# Side-chain changes in a nanobody designed against an archaeal Toprim protein

Target, an archaeal Toprim protein: MSAKDNVEKIFKSLEYLKEKNRSIPIVVEGKNDIRALRRLSFEGEILQLHSRVTIEKFCRNISINHKEVILLLDWDSKGKRLTASLIRHLNSYEVKTDLDFWKLCFSMVSQMSNVESLPSVFYRLASGSGASPHT

Starting nanobody, numbered sequentially: QVQLVESGGGLVQAGGSLRLSCVVSGSIFNVFIMGWYRQAPGKQRELVAAIFSDGDTIYVDSVKGRFTISKDNAKKTVYLQMNSLKPEDTADYFCNLFVFRDPLIDVWGQGTQVTVSS

Predicted complex (target, then binder):
Amino acid sequence: MSAKDNVEKIFKSLEYLKEKNRSIPIVVEGKNDIRALRRLSFEGEILQLHSRVTIEKFCRNISINHKEVILLLDWDSKGKRLTASLIRHLNSYEVKTDLDFWKLCFSMVSQMSNVESLPSVFYRLASGSGASPHT
Amino acid sequence: QVQLVESGGGLVQAGGSLRLSCVVSGSIFNVFIMGWYRQAPGKQRELVAAIFSDGDTIYVDSVKGRFTISKDNAKKTVYLQMNSLKPEDTADYFCNLFVFRDPLIDVWGQGTQVTVSS
Repeated sequence: MSAKDNVEKIFKSLEYLKEKNRSIPIVVEGKNDIRALRRLSFEGEILQLHSRVTIEKFCRNISINHKEVILLLDWDSKGKRLTASLIRHLNSYEVKTDLDFWKLCFSMVSQMSNVESLPSVFYRLASGSGASPHT
Repeated sequence: QVQLVESGGGLVQAGGSLRLSCVVSGSIFNVFIMGWYRQAPGKQRELVAAIFSDGDTIYVDSVKGRFTISKDNAKKTVYLQMNSLKPEDTADYFCNLFVFRDPLIDVWGQGTQVTVSS
């Protein structure tokens, strides 16, 4: 029963995030994360990190065209480090960071540690709770 | 050096309450995430609750409504109020900090044992 309440919150947040993504870009780590979000029917701009570009330069380039981004990186130690670094640099360029979905998913870290696995995890949760994720 | 010292564990009857404390020593100001984890014998360490630098909190489902995480920045202390304790809550409880640095520092305490008898 309590697991069902968290699942409902996450699916509502996912729906809100898809709508927000129509105008606000999502920052992810790599191509597999983009692919995962497209499987969840995200249709907006998705930006990936690049190994040959520093986080500072990446954030500076974002600030040219965007005043807000959604951060959605992995929940392991590397993902937390990247998230913290992105927040710091984006804030220094006055770019707002939306972490609401990332924080909410943190309560589910025993079941998901990376963005790439979100489609399979949410499909499994929907099957157990009766909620219907987008494919 | 940054150190975390947990206290407040012990033996308690089912339905009882305990308050865990985690005191941070050293010069540390830019904390991203403060968390409580637990590890039962033979199991992996799992998240219990976390509090973010902006005050947002999250809880795993098994403790939601029973446990409350809080912090006192002046005392450099993180608390875990545990109510309606169950035998399933028996574990070593660990405090954890992620600190804003490049790279981010991951700091752990030594743990405090909580034993809930039926």

All structures and binding effects described here are computed predictions, not experimental findings.

## F32S, Y59E and F100I

If F32S, Y59E and F100I are applied to the binder, predicted binding falls sharply. In the starting design, CDR1 residue Phe32 packs against target Thr83, Ala84, Ile87 and Trp102, CDR3 residue Phe100 rests on Ala84, and CDR2 residue Tyr59 only grazes the target. The variant cannot be placed reliably. Lost aromatic packing may be responsible, although no change is isolated.

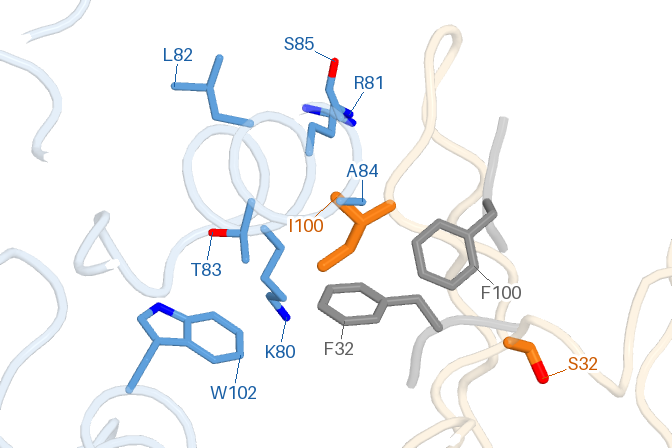
F32S and F100I, overlaid on the earlier pose, with old side chains gray, new ones orange and target residues, including Ala84 and Trp102, blue. Here and below, any dashes link polar atoms that lie close in one sampled model; the description keeps to bonds found in a majority of the models.

## F32K, F100Y and D106N

For F32K, F100Y and D106N together, the predicted consequence is much weaker binding. No dependable complex emerges. Lysine brings a charge to the largely nonpolar patch that Phe32 covered, a plausible cost. The other changes add a hydroxyl near target Ala84 and neutralize binder Asp106, which only brushed Ser77; their effects cannot be separated.

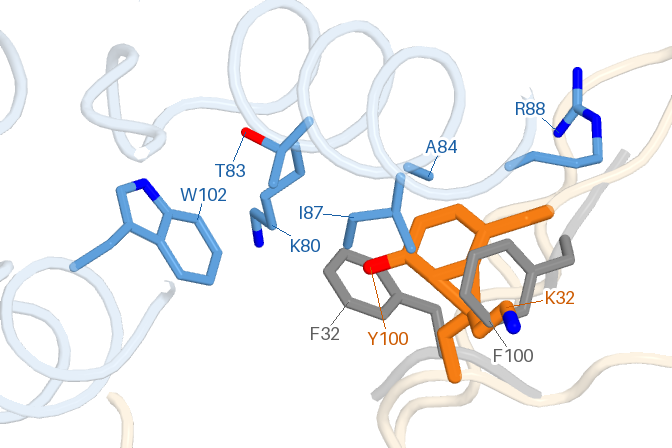
F32K and F100Y, overlaid on the earlier pose, near target Ala84, Ile87 and Trp102.

## F52T

F52T appears to hurt predicted binding severely. Phe52, in CDR2, lies against target Trp102, Lys103 and Phe106, where two rings and a long lysine chain offer a broad packing surface. Threonine is probably too small to cover it, and the binder's position becomes uncertain.

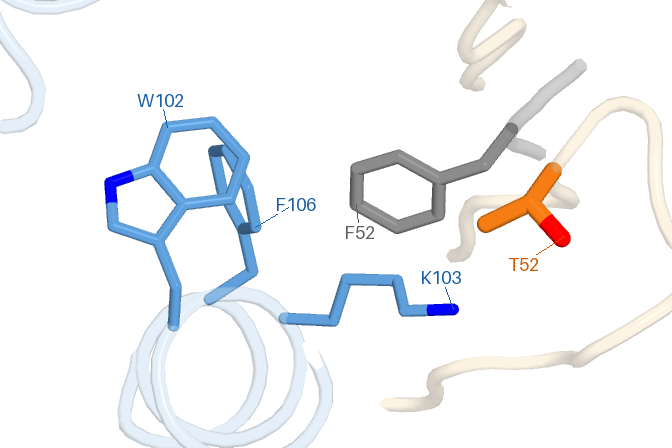
F52T beside target Trp102, Lys103 and Phe106.

## F98D

If F98D is introduced, binding is expected to rise. In CDR3, Phe98 packed against target Lys80. Aspartate keeps that contact and adds a salt bridge to the lysine's positive tip, which probably explains the gain. This becomes the working design.

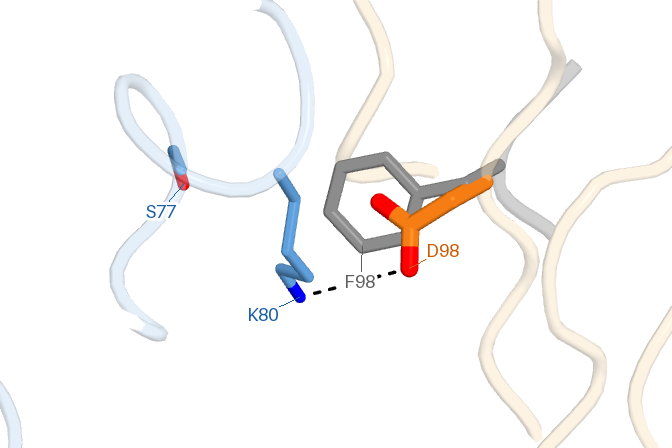
F98D beside target Ser77 and Lys80.

## F52S, V99I and F100L

The consequence of F52S, V99I and F100L is a large predicted loss. Binder Phe52 packed on target Lys103 and Phe106, and Phe100 on Ala84 and Ile87, while Val99 had no lasting contact. The variant has no credible binding arrangement. Since threonine at 52 was damaging alone, the smaller serine may suffice to explain this.

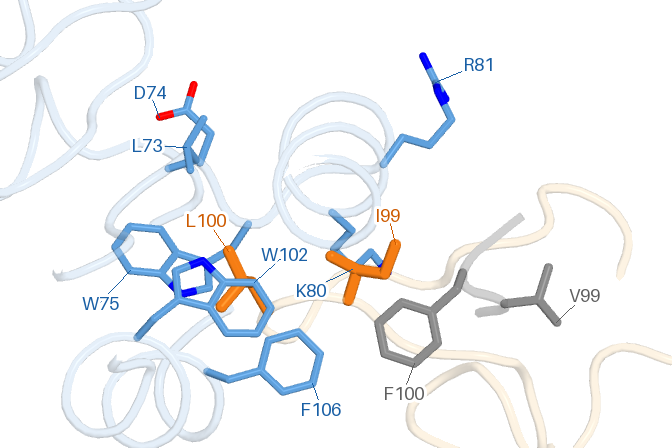
V99I and F100L, overlaid on the earlier pose, with target Lys80, Arg81 and Trp102.

## D98L, V99G and F100Y

D98L, V99G and F100Y together seem to help predicted binding. Leu98 gives up the salt bridge but packs along target Lys80 and Arg81. Tyr100 lies against Arg88, where Phe100 had met Ala84 and Ile87. Gly99 makes no steady contact, though its flexibility may let CDR3 settle differently.

Elsewhere, binder Tyr37 gains a hydrogen bond to Lys80 and binder Asp106 a salt bridge to Arg81. Phe32 trades target Trp102 for Leu99, while Phe52 loses its packing on Phe106 and Asp61 its packing on Asn6. The gain cannot be assigned to one change, and all three enter the working design.

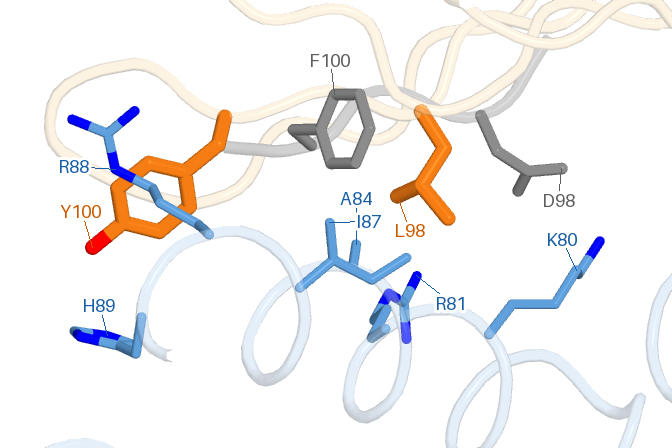
D98L and F100Y near target Lys80, Arg81 and Arg88.

## D56S and Y59W

If D56S and Y59W are made, modelled binding drops steeply. Asp56, in CDR2, packs on target Lys103 and forms a salt bridge with it, despite lying near the like-charged target Asp100. Serine offers only a hydrogen bond, and Trp59 skims Ser107 as tyrosine did. Binder Tyr100 gains Ile87, but Phe32 loses target Leu99 and Leu98 loses Arg81. The missing charge pair is a likely cause, though untested alone here.

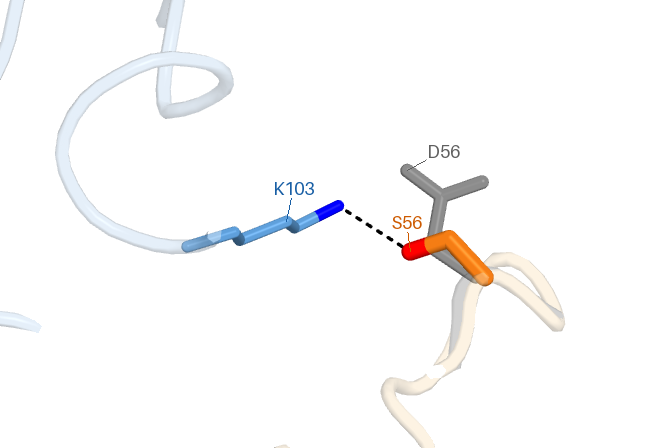
D56S beside target Lys103.

## I33L

With I33L, the prediction is that binding holds about level. Ile33, in CDR1, packs on target Phe106, which leucine hardly reaches. Binder Tyr100 meanwhile gains packing and a hydrogen bond with Ser85, perhaps offsetting the loss. The working design keeps isoleucine.

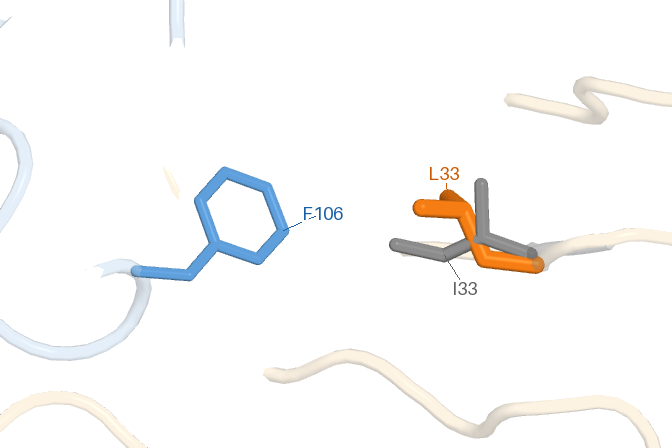
I33L beside target Phe106.

## I33P

I33P appears to weaken predicted binding greatly, leaving no trustworthy model of the complex. Because leucine was tolerated with little contact to target Phe106, lost packing is an unlikely explanation on its own. Proline restricts the backbone and removes its amide hydrogen, and may distort the end of CDR1.

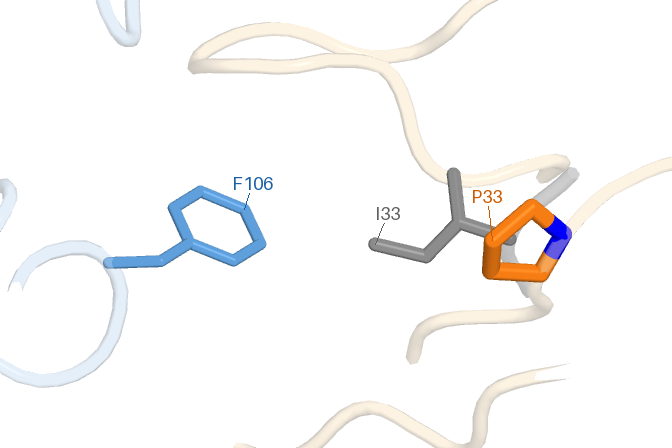
I33P, overlaid on the earlier pose, beside target Phe106.

## F32L, F52Y and Y100L

If F32L, F52Y and Y100L are combined, binding is expected to fall markedly. The binder no longer docks convincingly, with three packing sites altered at once: Phe32 against target Thr83, Ala84, Ile87 and Leu99, Phe52 against Trp102 and Lys103, and Tyr100 against Arg88. The leucines keep nonpolar character but lack flat ring faces, and Tyr52 adds a polar group. Any of these could contribute.

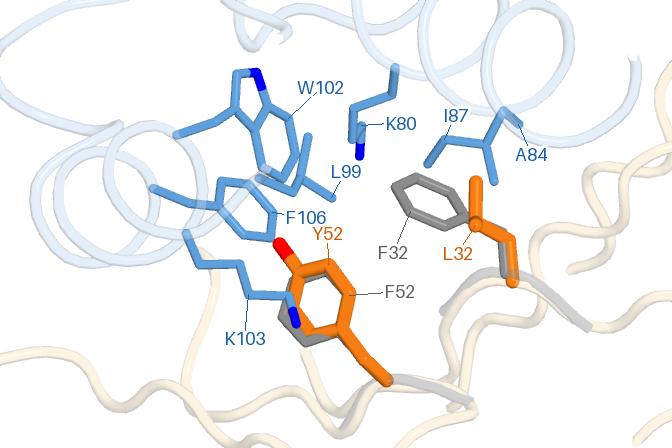
F32L and F52Y, overlaid on the earlier pose, near target Ile87, Trp102 and Lys103.

## F52N and Y100L

The modelled consequence of F52N and Y100L is far poorer binding, with no well-defined complex. Asparagine puts a small polar group where a ring met target Trp102 and Lys103, echoing the threonine and serine variants. Leucine also removes the ring lying against Arg88, but its share of the loss is unknown.

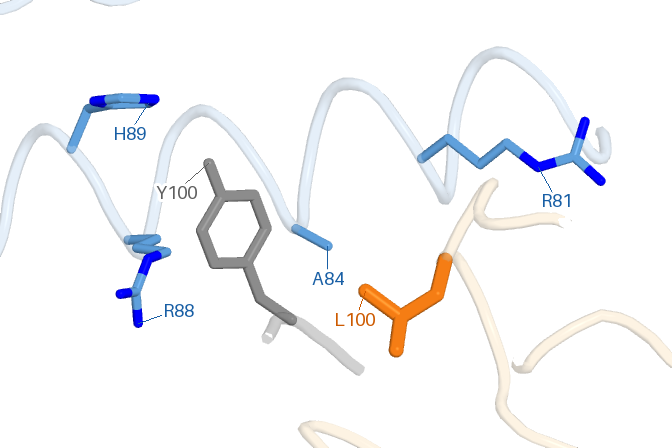
Y100L, overlaid on the earlier pose, near target Ala84 and Arg88.

## F52Y

F52Y alone appears very harmful to predicted binding. Tyrosine keeps the ring that packed on target Trp102 and Lys103, yet the binder's placement becomes unreliable. The hydroxyl may lack room or a hydrogen-bond partner. Together with the smaller replacements, this suggests that the site needs a closely fitting nonpolar ring. It could also account for the loss when F52Y accompanied F32L and Y100L.

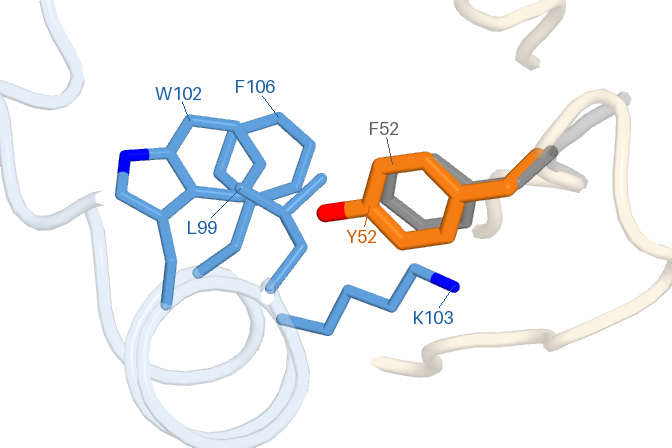
F52Y, overlaid on the earlier pose, among target Trp102, Lys103 and Phe106.

## I33L and I105T

If I33L is paired with I105T, predicted binding goes up. Leu33 again only brushes target Phe106, and CDR3 position 105 has no stable target contact before or after. Binder Phe52 regains Phe106 and Tyr100 picks up Ile87, while Leu98 loses Arg81. Since I33L alone was neutral, Thr105 seems to make the difference, at least alongside Leu33, though the contacts do not show how. Both changes join the working design.

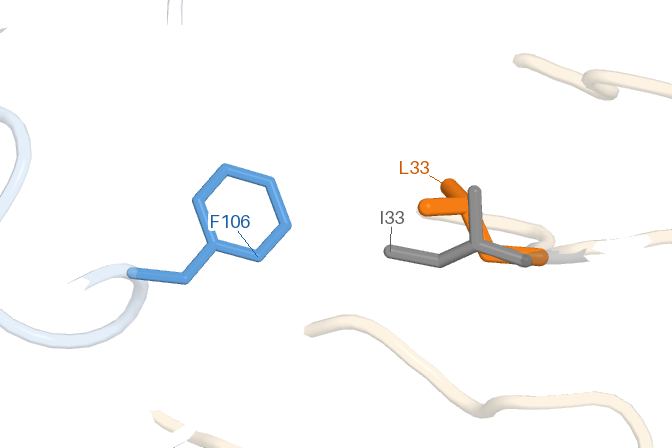
I33L beside target Phe106.

## G99L and Y100L

For G99L and Y100L, the computed consequence is a steep decline. Binder Gly99 lightly touches target Ala84, while Tyr100 packs on Ala84, Ile87 and Arg88 and has a backbone hydrogen bond with Arg88. No reliable arrangement is found for the variant. Leu99 may crowd or stiffen the loop, and Leu100 may cover the target helix less well; either could explain the result.

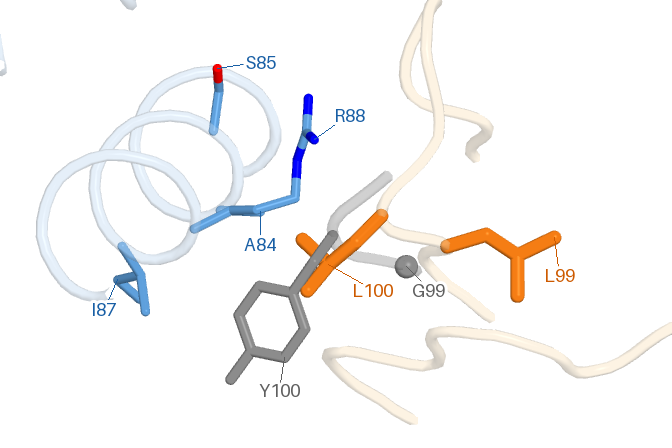
G99L and Y100L near target Ala84, Ile87 and Arg88.

## D56W

D56W seems to damage predicted binding heavily, and the complex cannot be modelled with assurance. Tryptophan removes the repulsion from target Asp100, but also forfeits the salt bridge to Lys103 and adds considerable bulk. Alongside the serine variant, this suggests that pairing with the lysine outweighs the nearby like charge.

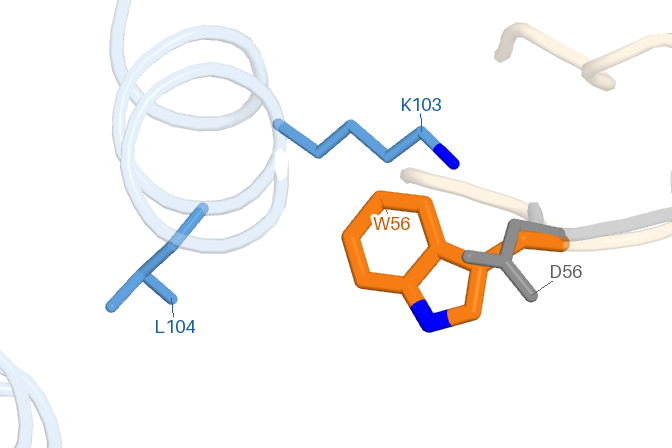
D56W, overlaid on the earlier pose, beside target Lys103.

## What the predictions favor against this target

The best design carries I33L, F98L, V99G, F100Y and I105T. It is predicted to bind far better than the starting nanobody, through a confidently modelled interface.

Final nanobody: QVQLVESGGGLVQAGGSLRLSCVVSGSIFNVFLMGWYRQAPGKQRELVAAIFSDGDTIYVDSVKGRFTISKDNAKKTVYLQMNSLKPEDTADYFCNLLGYRDPLTDVWGQGTQVTVSS

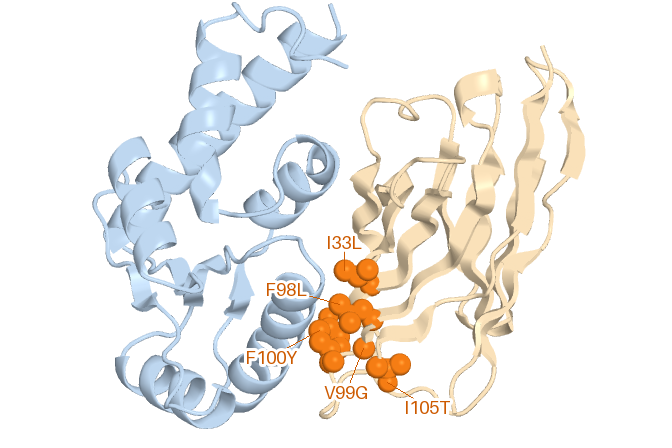
The final complex, with the target pale blue, the binder pale orange and side chains differing from the start as orange spheres.

The predictions favor aromatic packing against a mostly helical target surface. Binder Phe52, against Trp102, Lys103 and Phe106, is the clearest requirement. Phe32 covers Thr83, Ala84, Ile87 and Leu99, and Tyr100 covers Ala84, Ile87 and Arg88. Rings appear preferable at both, though they were only changed in combinations. Nonpolar binder Leu47 and Ile58 add packing around target Phe106.

Acidic and polar groups complement the surrounding side chains. Binder Asp54 and Asp56 pair with Lys103 and Asp106 with Arg81, while Tyr37 hydrogen-bonds to Lys80 and Asp61 to Asn6. Position 98 can meet Lys80 with aspartate or, alongside Gly99 and Tyr100, with leucine. Position 33 accepts isoleucine or leucine, and Thr105 is favored with the latter.

The predictions argue against small polar residues or tyrosine at binder position 52, proline at 33 and giving up the acid at 56. More tentatively, they disfavor removing the rings at 32 and 100.